The surface that the binder covered ran across a helical face of the target, the strands beside it and the loops at either end, mixing nonpolar side chains with polar and positively charged ones. The target was large ribosomal subunit protein mL53 from Ostreidae, the oysters, and the binder was a 64-residue minibinder that met it with two helices joined by a loop. All structures and binding effects described here were predicted by computation, and none was measured in a laboratory.

Target sequence: MKAKGVAINFFTKHITLKPVKQIKFSFDPYKNGVRSIREMMCIVSSPKMIKTNQNVVTKVDIKSDRSSPQMKLDFSDGQTVIFKTENLSTMTIVQKFAKLCRERAEKVTIGESAIFASAKPGKLGKKK

Starting binder sequence: SEERRRYRARLEQEYRMWQGIARDTARILEAAPDKESPGARNAREFLRDALEMLENLKGNIGKV

Each mutant was made from the incumbent, the best design up to that point, and compared with it. Changes always refer to binder residues.

Predicted binding after R10V was on par with that of the incumbent, so the starting design stayed. In the binder's first helix, R10 had rested against target I50 and Q54 and hydrogen-bonded to T58 and the backbone of V56. Valine kept the packing and gave up the hydrogen bonds, which suggested that those bonds added little or were offset by new ones elsewhere.

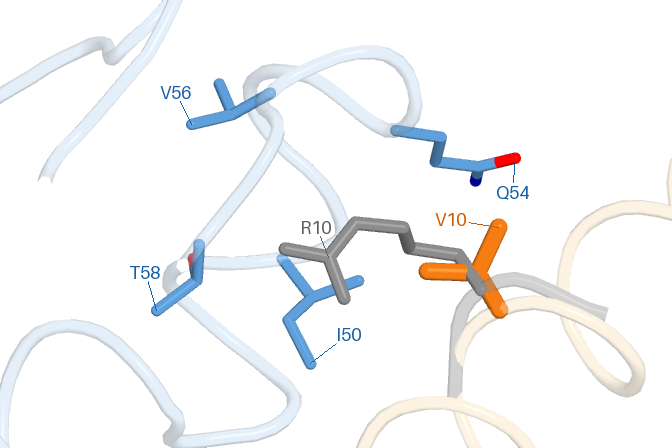
R10V beside target I50, Q54, V56 and T58, with the old side chain in gray, the new one in orange and target residues in blue. The close-ups each come from a single predicted structure, whose polar contacts are dashed; the text follows the consensus of the predictions, so the two can differ.

The bottom line on F46D was poorer predicted binding, and the change was dropped. From the second helix, binder F46 had reached target F27, P29, R38, M41 and I62. Aspartate touched only P29 and R38, forming a salt bridge with the latter. A carboxylate is costly to strip of water, and in these largely nonpolar surroundings the bridge may not have repaid that cost.

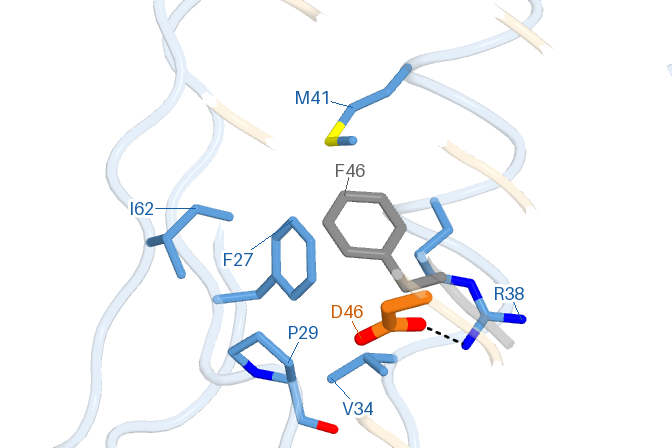
F46D among target F27, P29, V34, R38, M41 and I62.

The W18T mutant, set against the incumbent, was modelled as a weaker binder. The tryptophan, midway along the first helix, had covered target M41, C42 and S45 and hydrogen-bonded to S45. Threonine made no lasting contact with the target, probably because it was too short to span the gap. W18 was retained.

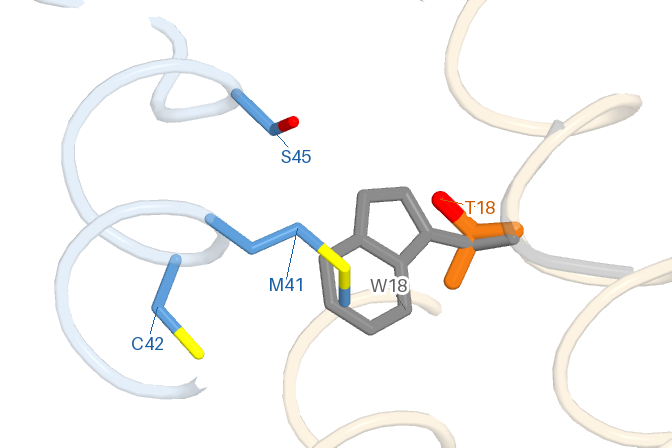
W18T with target M41, C42 and S45.

L11I weakened computed binding and was set aside. Both side chains lay against target P47 and I50, so the local contacts did not explain the result, although distant binder residues L29 and A32 lost touch with target Y30. Isoleucine branches closer to the backbone than leucine and may have fitted this helical position less comfortably.

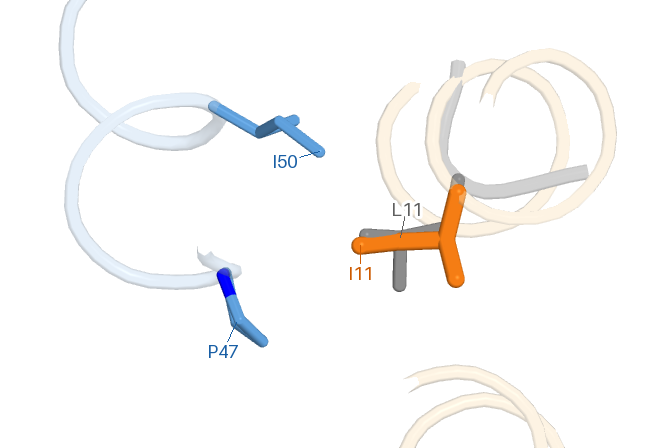
L11I next to target P47 and I50.

After E45D, expected binding was about level with that of the incumbent, which stayed. Binder E45, in the second helix, had formed salt bridges with target R35 and R38, whereas the shorter aspartate only grazed R38. Exposed salt bridges compete with water and often contribute little, as seemed to be the case here.

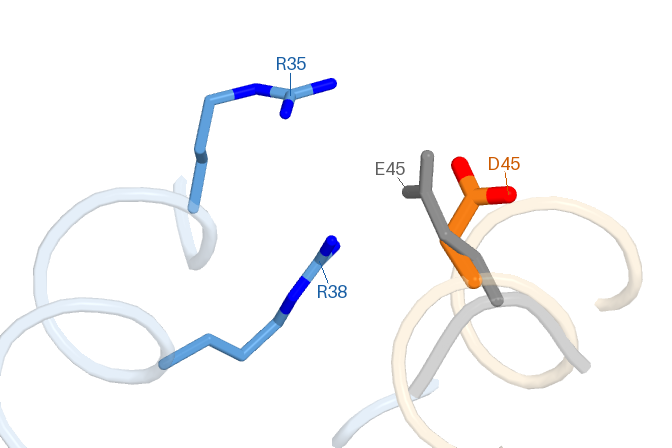
E45D with target R35 and R38.

For N60P, the verdict was essentially unaffected binding in the model, and the change was not kept. Proline met target P47 just as asparagine had. It usually disrupts a helix, but this position lay near the end of the binder's second helix, where a distortion was presumably easier to absorb.

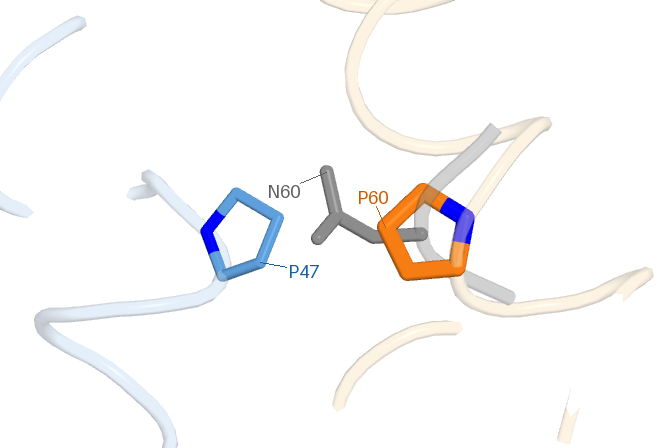
N60P near target P47, with the old binder laid onto the new pose.

Compared with the incumbent, the D24G mutant was a weaker predicted binder and was discarded. D24, in the binder's first helix, had leaned on target I62, and glycine offered no side chain to replace it. Glycine also makes helices more flexible, so either the missing contact or a looser helix could have been responsible.

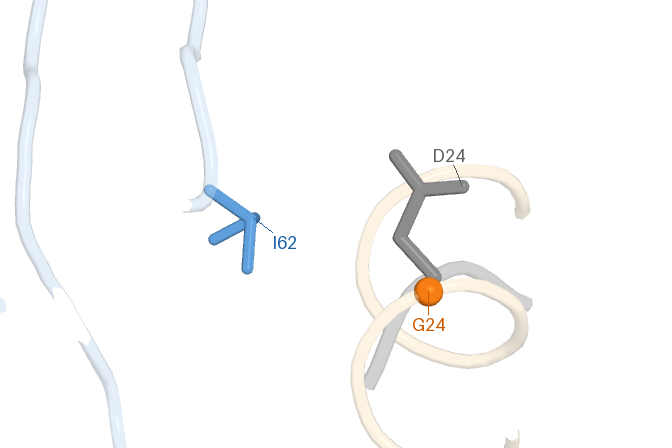
D24G beside target I62.

G39V reduced predicted binding, so the glycine stayed. This second-helix residue had only brushed target P29 and Y30. Valine packed against Y30, but binder N42 lost its hydrogen bond to the Y30 backbone, and binder A43 came away from P29. The added bulk may have wedged the binder off this target loop.

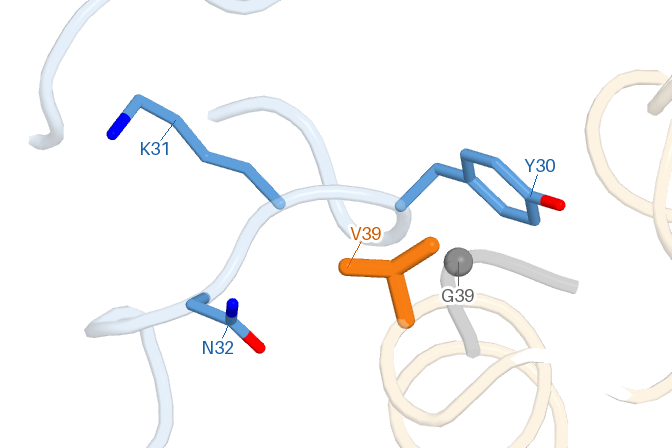
G39V with target Y30, K31 and N32.

Modelled binding after E45F roughly matched that of the incumbent, and E45 remained. The salt bridges to target R35 and R38 disappeared, and the ring made only glancing contact with R38. Since a short acid and a large aromatic had fared alike, position 45 appeared to carry little of the interface.

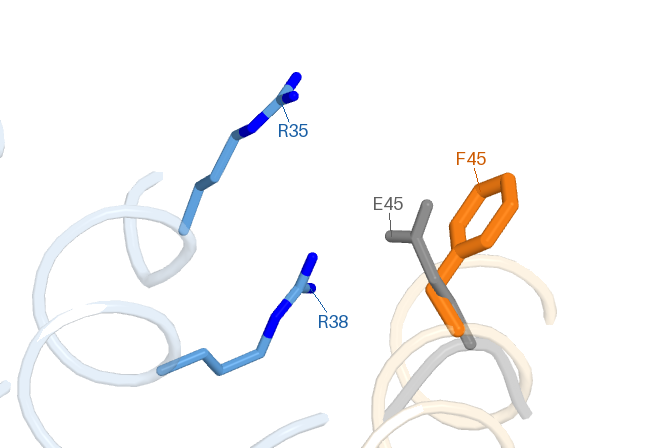
E45F with target R35 and R38.

The upshot of F46S was improved predicted binding, and this mutant became the incumbent. Serine gave up the ring's broad packing and hydrogen-bonded to target R38. Along the first helix, new hydrogen bonds joined binder E14 to target T58 and the backbone of binder Y7 to target Q54. A small, neutral residue may have let the binder settle differently without the cost of burying a charge. Read alongside F46D, this pointed to aspartate itself, more than the missing ring, as the earlier problem.

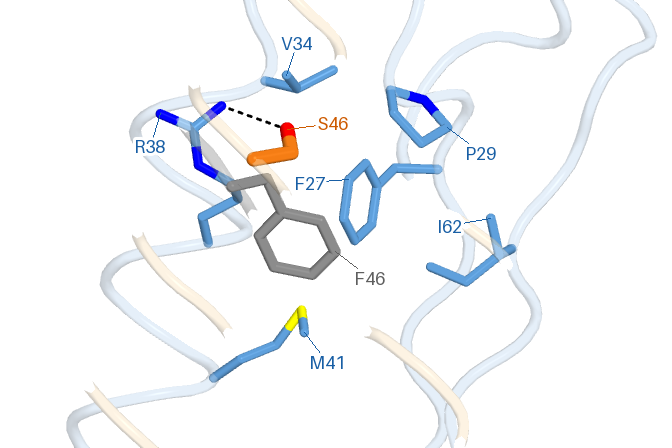
F46S among target F27, P29, V34, R38, M41 and I62.

The Y7F mutant, set against the new incumbent, was computed to be a stronger binder and was carried forward. Early in the first helix, tyrosine had contacted target I50, K51 and Q54. Phenylalanine kept these partners and also reached target P47, while binder L11 regained its own contact with P47. Removing the hydroxyl plausibly let the ring sit closer to this nonpolar patch.

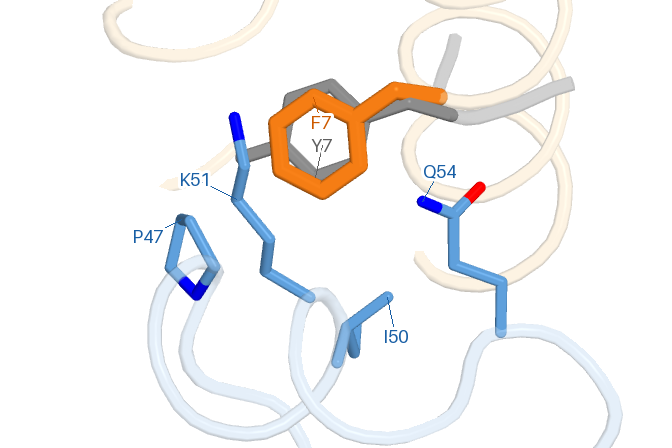
Y7F against target P47, I50, K51 and Q54.

F7R greatly weakened predicted binding and was rejected. Where phenylalanine had engaged target P47, I50, K51 and Q54, arginine merely skimmed I50 and Q54, and binder L11 slipped off P47. A flexible, charged side chain was probably a poor cover for this patch, especially beside the positive charge of K51.

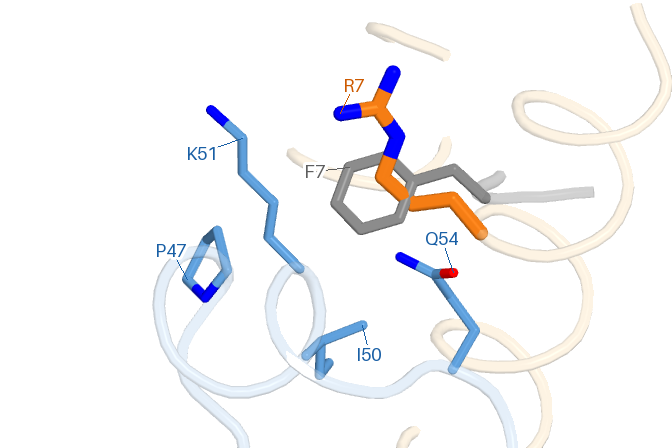
F7R against target P47, I50, K51 and Q54.

With F7M, N42L and E45W together, expected binding was worse than that of the incumbent, and none was kept. Methionine touched the same target residues as phenylalanine. Leucine at 42 rested on target N32 but could not reproduce asparagine's hydrogen bonds to N32 and the Y30 backbone. Tryptophan at 45 traded a salt bridge with target R38 for packing against R35. The loss could not be assigned to any one change.

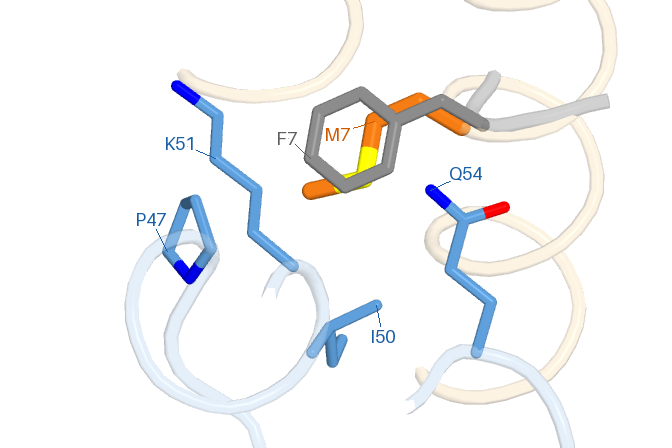
F7M with target P47, I50, K51 and Q54.

The bottom line on R6E, L11M and A40L was poorer computed binding, leaving the incumbent in place. Binder positions 6 and 40 still scarcely reached target Q54 and Y30, respectively, and methionine lay on target P47 and I50 as leucine had. The contacts did not account for the decline, and the charge reversal could not be separated from the altered shapes.

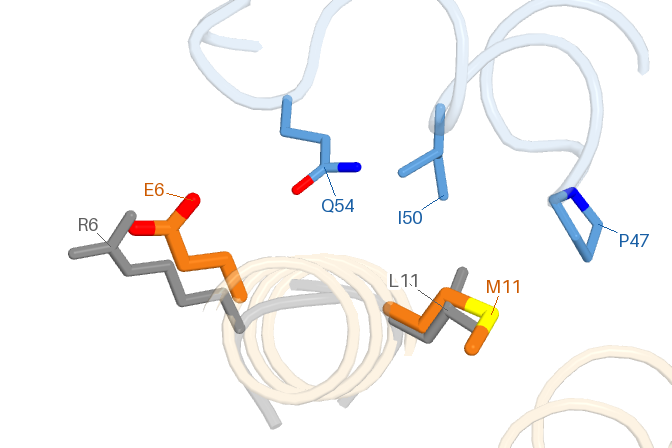
L11M and R6E near target P47, I50 and Q54.

The mutant combining E14I, A43T and N56Y was predicted to bind more strongly than the incumbent and replaced it. Isoleucine at 14 lost a hydrogen bond to target S45 but still packed against S45 and I50, now without a charge. Threonine at 43 preserved alanine's packing and backbone hydrogen bond with target P29. In the second helix, N56 had lacked a stable partner, whereas tyrosine reached target G5, I8 and P47. Wider nonpolar coverage was a plausible explanation, though none of these changes was tested alone.

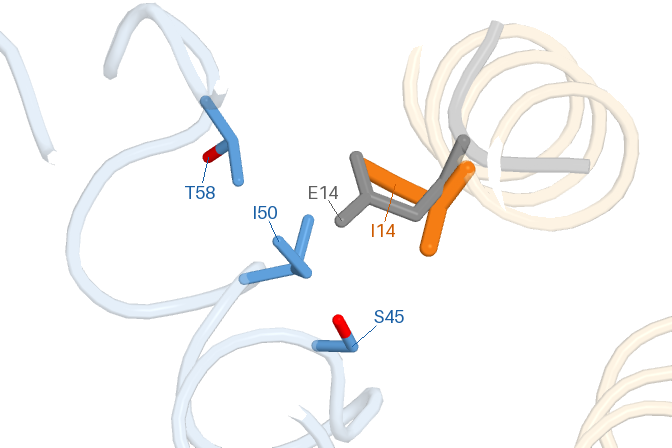
E14I beside target S45, I50 and T58.

Together, F7Y, N42D and T43L sharply weakened modelled binding and were dropped. Tyrosine kept target I50 and K51 but lost P47 and Q54. Aspartate at 42 forfeited the hydrogen bonds to target N32 and the backbone of Y30 and K31, perhaps because it lacked asparagine's donor group. Leucine at 43 added contact with Y30 but lost the backbone bond to target P29. The earlier comparison at position 7 made tyrosine a likely contributor, with its share unknown.

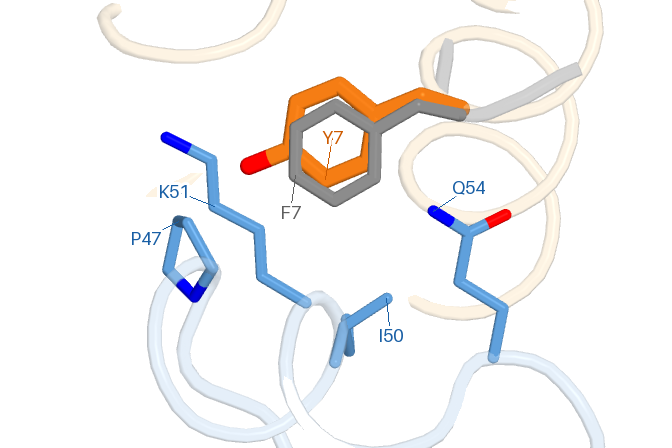
F7Y with target P47, I50, K51 and Q54.

Predicted binding after N42G was comparable to that of the incumbent, which was retained. Glycine lost asparagine's hydrogen bonds to the target loop from Y30 to N32 and hardly touched P29 and R38, while binder T43 gained a hydrogen bond to the target P29 backbone. The asparagine's bonds thus seemed dispensable, so their loss alone was unlikely to explain the mutants containing N42L or N42D.

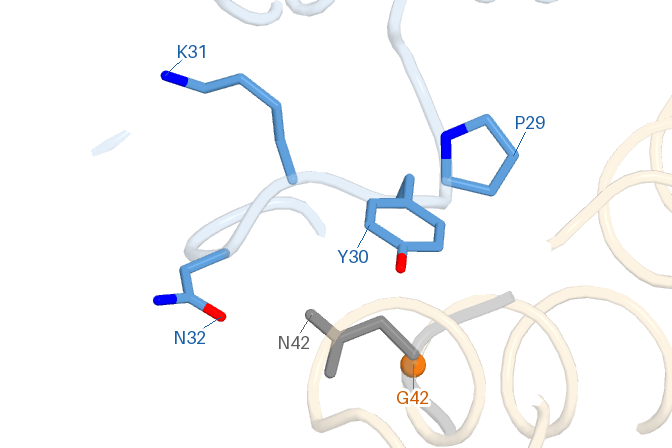
N42G beside target P29, Y30, K31 and N32.

The best design overall carried Y7F, E14I, A43T, F46S and N56Y. It was predicted to bind far better than the starting design, and its interface was modelled with confidence.

Final binder sequence: SEERRRFRARLEQIYRMWQGIARDTARILEAAPDKESPGARNTRESLRDALEMLEYLKGNIGKV

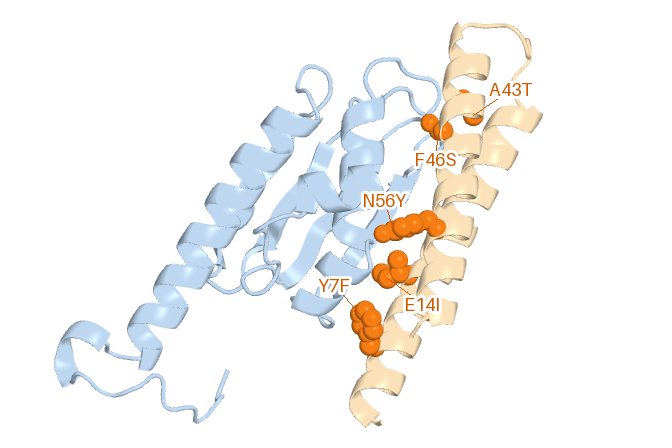
The whole final complex, with the target in pale blue, the binder in pale orange and the side chains that differ from the start as orange spheres.

Taken together, the predictions favored nonpolar cover for the target surface around P47 and I50. At binder position 7, phenylalanine did better than tyrosine and far better than arginine, and at 11, leucine did better than isoleucine. Binder I14 and Y56 extended that cover, though they were supported only as a group with T43. The predictions also favored a large side chain at 18, where tryptophan spanned target M41, C42 and S45, and a small, neutral, polar one at 46, where serine faced target R38.

The changes to avoid, by the same predictions, were arginine at binder position 7, aspartate at 46, a short side chain at 18, glycine at 24 and valine's added bulk at 39. Binder positions 10, 42, 45 and 60 tolerated the single changes tried, even where hydrogen bonds or salt bridges disappeared, so those polar contacts appeared to matter less than a well-fitted nonpolar face.